The chemical problem at this site, on an OmpA family protein from an unclassified Lysobacter, was to cover a mixed surface. It combined leucine, isoleucine, phenylalanine and proline side chains with several glutamates and a stretch of backbone available for hydrogen bonding. A partner had to bury the nonpolar parts while leaving the polar groups either paired or in water. All structures and binding effects described here were computed, and none was measured.

Target sequence: MTKIVCGITAWFFAVATTGCAKSELQRESLPPLTSIELNRVHFKAGHPMPGESLDSAVLGPIDKQLSLLKENVALLLNTPGLGAEVIGFSDVNECSGAECRSLSSRRAQLVYRWLLDQSVPASKIKMGEPGGSDWPVDNGVSEQSREKNRRVQLEFLILEGGH

Starting design, a 91-residue minibinder: MRRRRRIDAKYLFWPRPDSPGAIIVLRDLDTGTRRAVRIPPLSPAARRLDRERLYAYAESVGREALRALGYRVLDMTRRGNVFSITAEAID

In the starting model, the binder's third strand ran along the target, with backbone hydrogen bonds from binder A36 to target I36 and from binder R38 to target T34. Binder R34 formed a salt bridge with target E85 and a hydrogen bond to the backbone of target F156. On one side, binder K10, L12, W14, I23 and V25 covered a patch made of target I36, P80, G81, F156 and I158. On the other, binder I39, P40 and the second helix met the target from L30 to L33. Each mutant was made from the best design so far and compared with it, and mutation names always refer to the binder.

P20Y left predicted affinity about the same. Neither proline nor tyrosine at this loop position made a lasting contact with the target, so the added ring had no evident partner. A few contacts appeared elsewhere, including a salt bridge from binder K10 to target E160, but they brought no net benefit and the mutation was not kept.

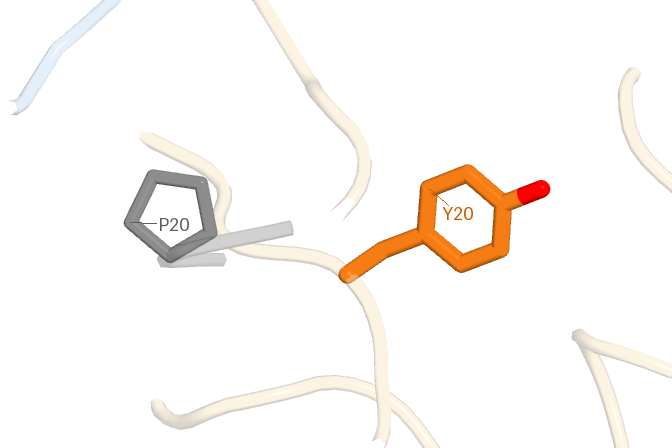
P20Y, with the old binder laid onto the new pose and no target residue near enough to draw; in the close-ups, old side chains are gray, new ones orange and target residues blue. The close-ups each come from a single predicted structure, whose polar contacts are dashed; some don't hold up in repeat predictions, and the text doesn't count them.

V82M scored level with the starting design and was set aside. The valine, on the binder's fifth strand, had no stable contact, and the longer methionine only grazed target I158 and E160. Such a glancing approach probably buried too little surface to matter.

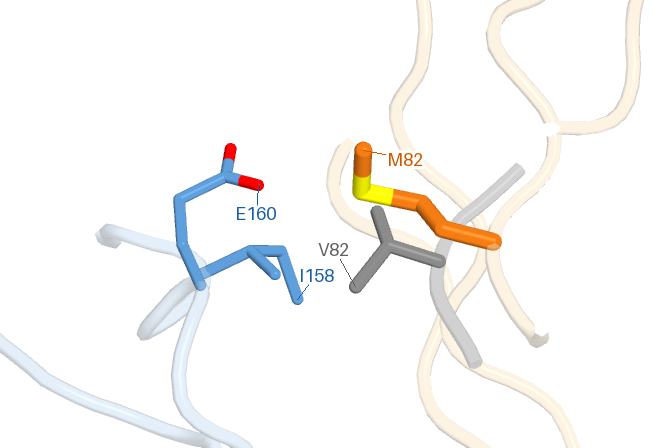
V82M with target I158 and E160.

L12Y/R34Y was predicted to diminish binding greatly, and the mutant could not be placed reliably on the target. L12, on the first strand, had rested against target G81, where a tyrosine might have been too bulky. At position 34, tyrosine could not replace the positive charge that had paired with target E85. Either change could have caused the loss.

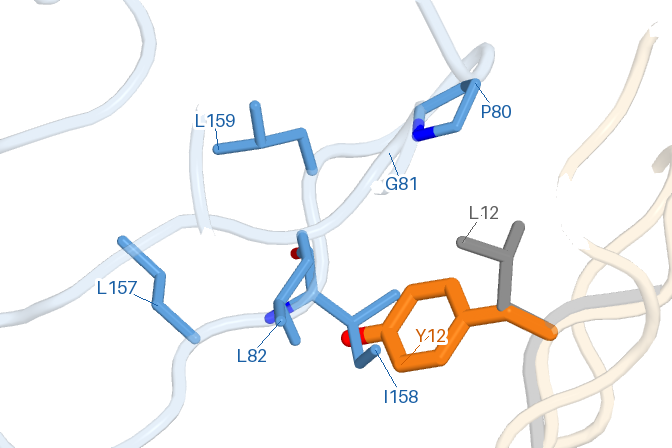
L12Y laid onto the earlier design's pose, with target P80, G81, L82, L157, I158 and L159.

With A65F, predicted affinity was lower. The alanine, in the second helix, had fitted against target L33, whereas the phenylalanine mutant gave no trustworthy binding geometry. A methyl group lets a helix approach its partner closely, and the likely explanation was that this spot had no room for a ring.

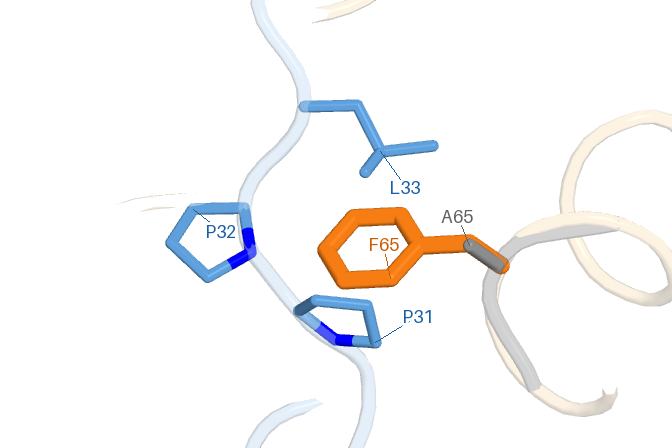
A65F laid onto the earlier design's pose, with target P31, P32 and L33.

I23K/E64K scored far below the starting design, and its position on the target was uncertain. I23, on the second strand, had lain against target I36, and E64, in the second helix, against target L30. A lysine at 23 would have brought a charge into a nonpolar contact, a plausible cost, although the charge reversal at 64 could also have contributed.

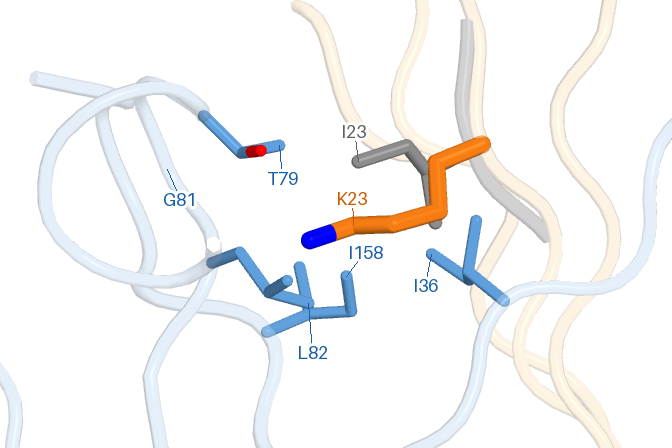
I23K laid onto the earlier design's pose, with target I36, T79, G81, L82 and I158.

For R35Y/A36I, predicted affinity was much lower, and no dependable model of the complex emerged. Binder R35 had only brushed target S35, but its neighbor A36 had paired with the backbone of target I36 and nestled against both that residue and target F156. A branched isoleucine might have pushed the paired backbones apart, though its effect could not be separated from that of the tyrosine.

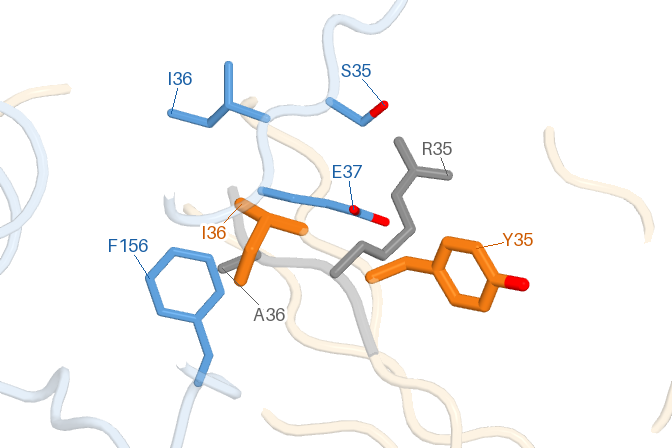
R35Y/A36I with target S35, I36, E37 and F156.

R38L was predicted to boost binding, and this mutant became the best design so far. Like the arginine, the leucine hydrogen-bonded through its backbone to target T34 and leaned on target I36. An uncharged side chain probably suited that nonpolar neighbor better. The binder also shifted: its V37 gained contact with target L33, its A36 lost side-chain contact with target I36, and its R34 lost the hydrogen bond to target F156. The gain may therefore have been more than a local effect.

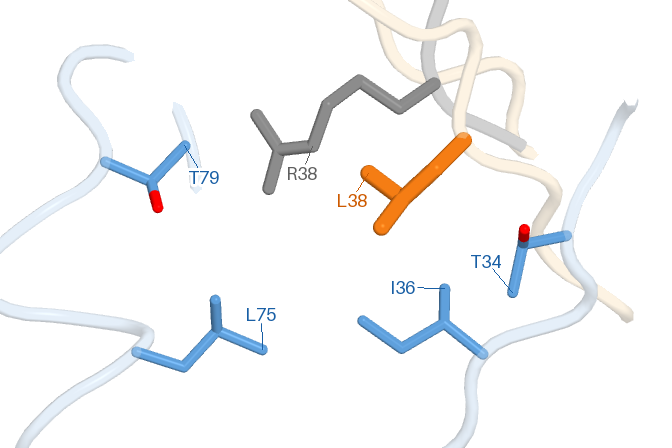
R38L with target T34, I36, L75 and T79.

L12V/V37P scored far below the R38L design and had no well-defined placement. Binder L12 had by then been touching target G81, L82 and I158, a span that the shorter valine might not have covered. Binder V37 had met target L33 from the middle of the pairing strand. Proline lacks a backbone NH and tends to distort strands, which made it a reasonable but unproven suspect.

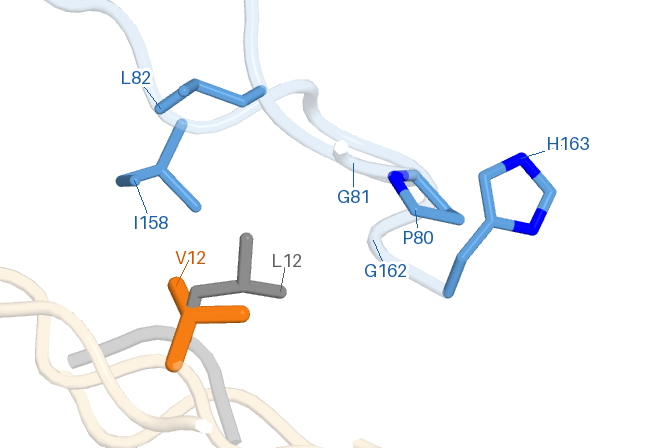
L12V laid onto the earlier design's pose, with target P80, G81, L82, I158, G162 and H163.

E64A made little difference to predicted affinity and was not adopted. The glutamate had lain against target L30, while the alanine, in a shifted complex, hardly reached it. This suggested that neither the contact nor the negative charge at this helix position contributed much.

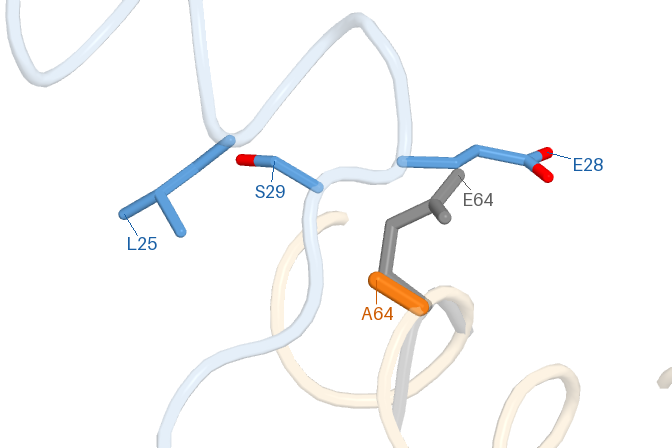
E64A, with the old binder laid onto the new pose, near target L25, E28 and S29.

Predicted affinity was lower for L12E/A36L. The leucine at 36 kept the backbone bond to target I36 and extended its side-chain contacts from target F156 to I36, L75 and L82 as well. The glutamate at 12 retained target I158 but lost G81 and L82. As the binder moved, its R34 and R35 gained hydrogen bonds to target F156 and S35, respectively. The added contacts did not add up to a better design, perhaps because a carboxylate sat against a nonpolar patch, or because the leucine crowded the strand pairing.

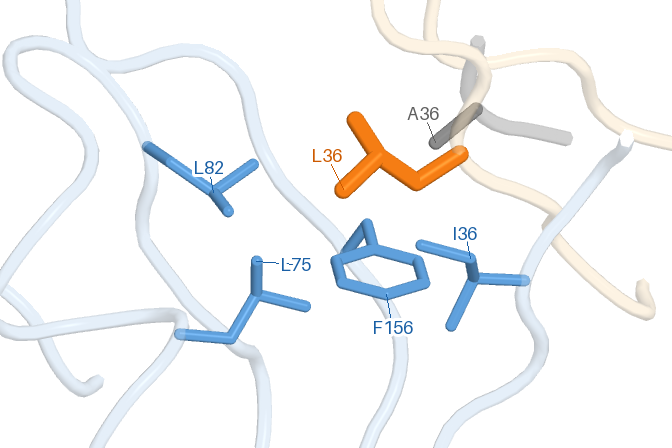
A36L with target I36, L75, L82 and F156.

L38A/V82Y scored about even with the R38L design, which remained the best design so far. Alanine at 38 preserved the backbone bond to target T34 and the contact with target I36, and tyrosine at 82 touched target I158 as the valine had come to do. The binder shifted, with its A36 regaining target I36 and its V37 leaving target L33. Unless the two mutations offset each other, position 38 did not need leucine's bulk, and the earlier gain may have come from removing the arginine.

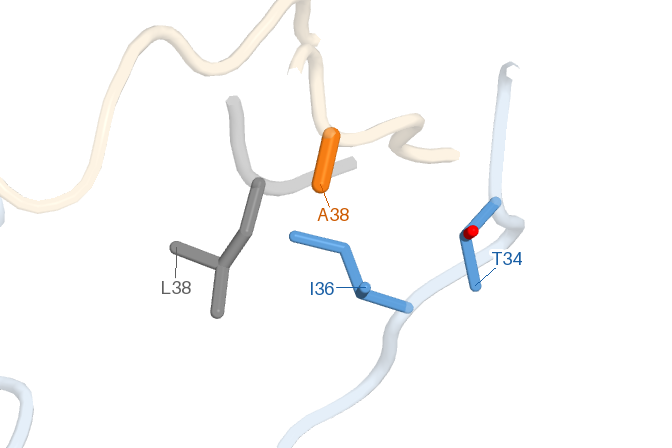
L38A with target T34 and I36.

W14K/P40G was predicted to boost binding, and both mutations were carried forward. In the R38L design, binder W14 no longer held a contact, and the lysine replacing it in that loop only skimmed target P80 and G81. Binder P40 had rested on target P31 and P32, whereas glycine made a backbone hydrogen bond to P32. Glycine has the NH that proline lacks and is more flexible, so it plausibly let the backbone pairing extend, though it was never tested alone. In the shifted complex, binder I23 reached target I158 and binder R34 recovered its bond to target F156, while binder L69 and V82 lost their contacts.

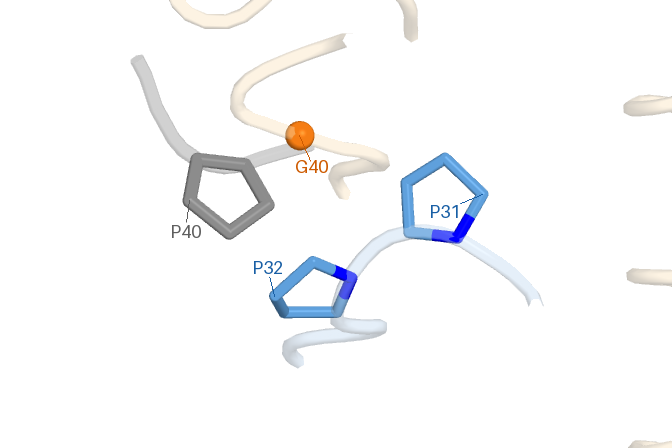
P40G with target P31 and P32.

V25Y/P41A gave a much lower predicted affinity. On the binder's second strand, the tyrosine kept the valine's contacts with target F156 and I158, and it also touched target L82 and hydrogen-bonded to its backbone. However, the binder moved, its L12 lost target G81, and its I23 lost target L82 and I158. The large ring seemed to have gained contacts at its neighbors' expense. The loop mutation may also have cost something, since binder P41 had lain against target P32 and alanine merely grazed target P31.

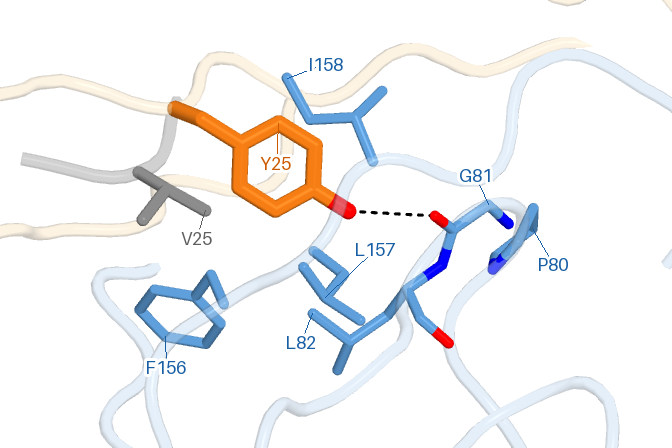
V25Y with target P80, G81, L82, F156, L157 and I158.

A45R/L54R scored above the best design so far and took its place. In the binder's first helix, A45 had scarcely reached target L25, while arginine made full contact, presumably through the hydrocarbon part of its long side chain. Target E24 and E28 lay nearby and might have favored a positive charge, although no salt bridge was seen. Position 54, in the second helix, had no persistent contact before or after, so its share in the gain was unknown. Elsewhere, binder S19 and V82 picked up target P80 and I158, respectively, and binder P41 lost target P32.

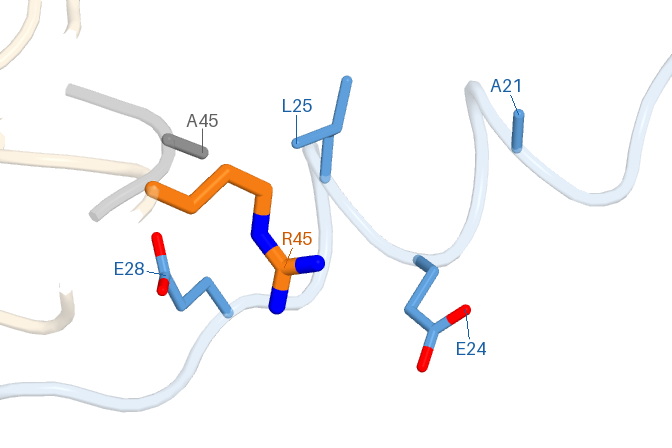
A45R with target A21, E24, L25 and E28.

T33R/V61L produced no appreciable change in predicted affinity and was not retained. On the third strand, binder T33 had lightly touched target E155, and arginine formed no lasting contact there despite the complementary charge. In the second helix, leucine at 61 settled against target P31, where valine had only brushed L30 and P31. The closer fit did not translate into an overall gain.

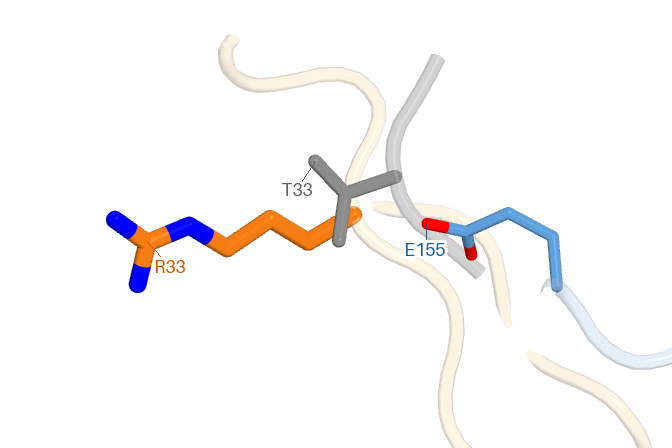
T33R with target E155.

R35K scored on a par with the best design so far and was also left out. The arginine had made marginal contact with target S35 and F156, and the lysine with F156 alone. Binder I23 gained a contact with target G81. Keeping the charge at a position so lightly involved seemed to disturb little.

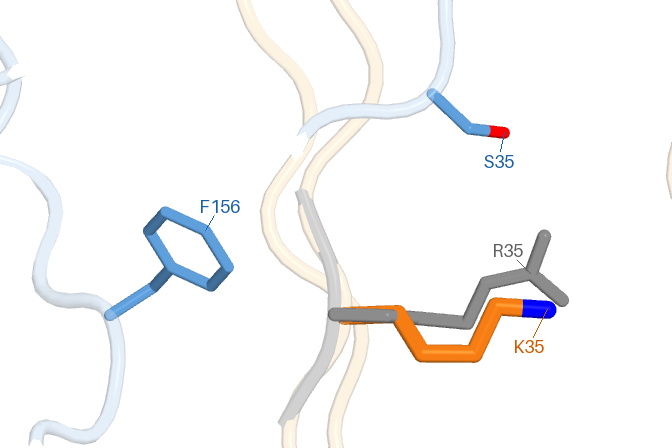
R35K with target S35 and F156.

The best design overall was W14K/R38L/P40G/A45R/L54R. Its predicted affinity was far higher than that of the starting design, and its interface was modelled with confidence.

Final sequence: MRRRRRIDAKYLFKPRPDSPGAIIVLRDLDTGTRRAVLIGPLSPRARRLDRERRYAYAESVGREALRALGYRVLDMTRRGNVFSITAEAID

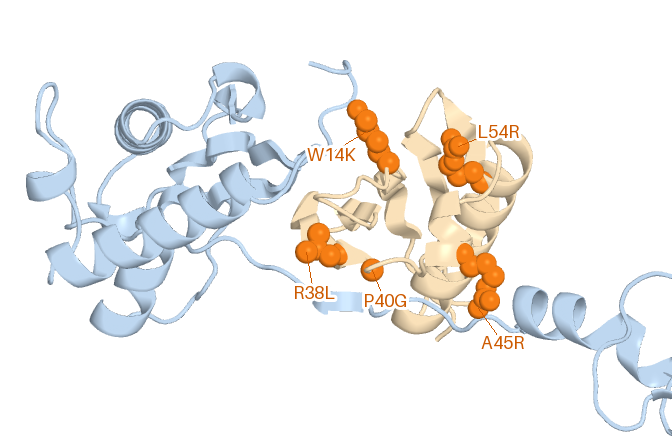
The whole final complex, with the target pale blue, the binder pale orange and the side chains that differ from the start shown as orange spheres.

Taken together, the predictions favored a binder strand and adjoining loop that paired with the target's backbone, through binder A36, L38 and G40 opposite target I36, T34 and P32. They favored alanine at 36, an uncharged side chain at 38 and, in a paired mutation, glycine over proline at 40. At one end, the best design kept arginine at binder 34 for target E85 and the backbone of F156. Beyond the other end, binder S43 hydrogen-bonded to target E28, and the long side chain of binder R45 reached target L25.

Around that pairing, the models favored moderately sized aliphatic residues at binder 12, 23 and 25 for target G81, L82, F156 and I158. Binder V37, I39 and L42 covered target P31 and L33, with a small residue at binder 65 facing L33. Binder positions 20, 64 and 82, and lysine at 35, offered little leverage. The clearest thing to avoid was a bulky ring at 65. Mutants with a charge at 12 or 23, another size of side chain at 12, more bulk at 25 or 36, proline at 37 or tyrosine at 34 were also predicted to bind less well, although each of those changes was tested only alongside another.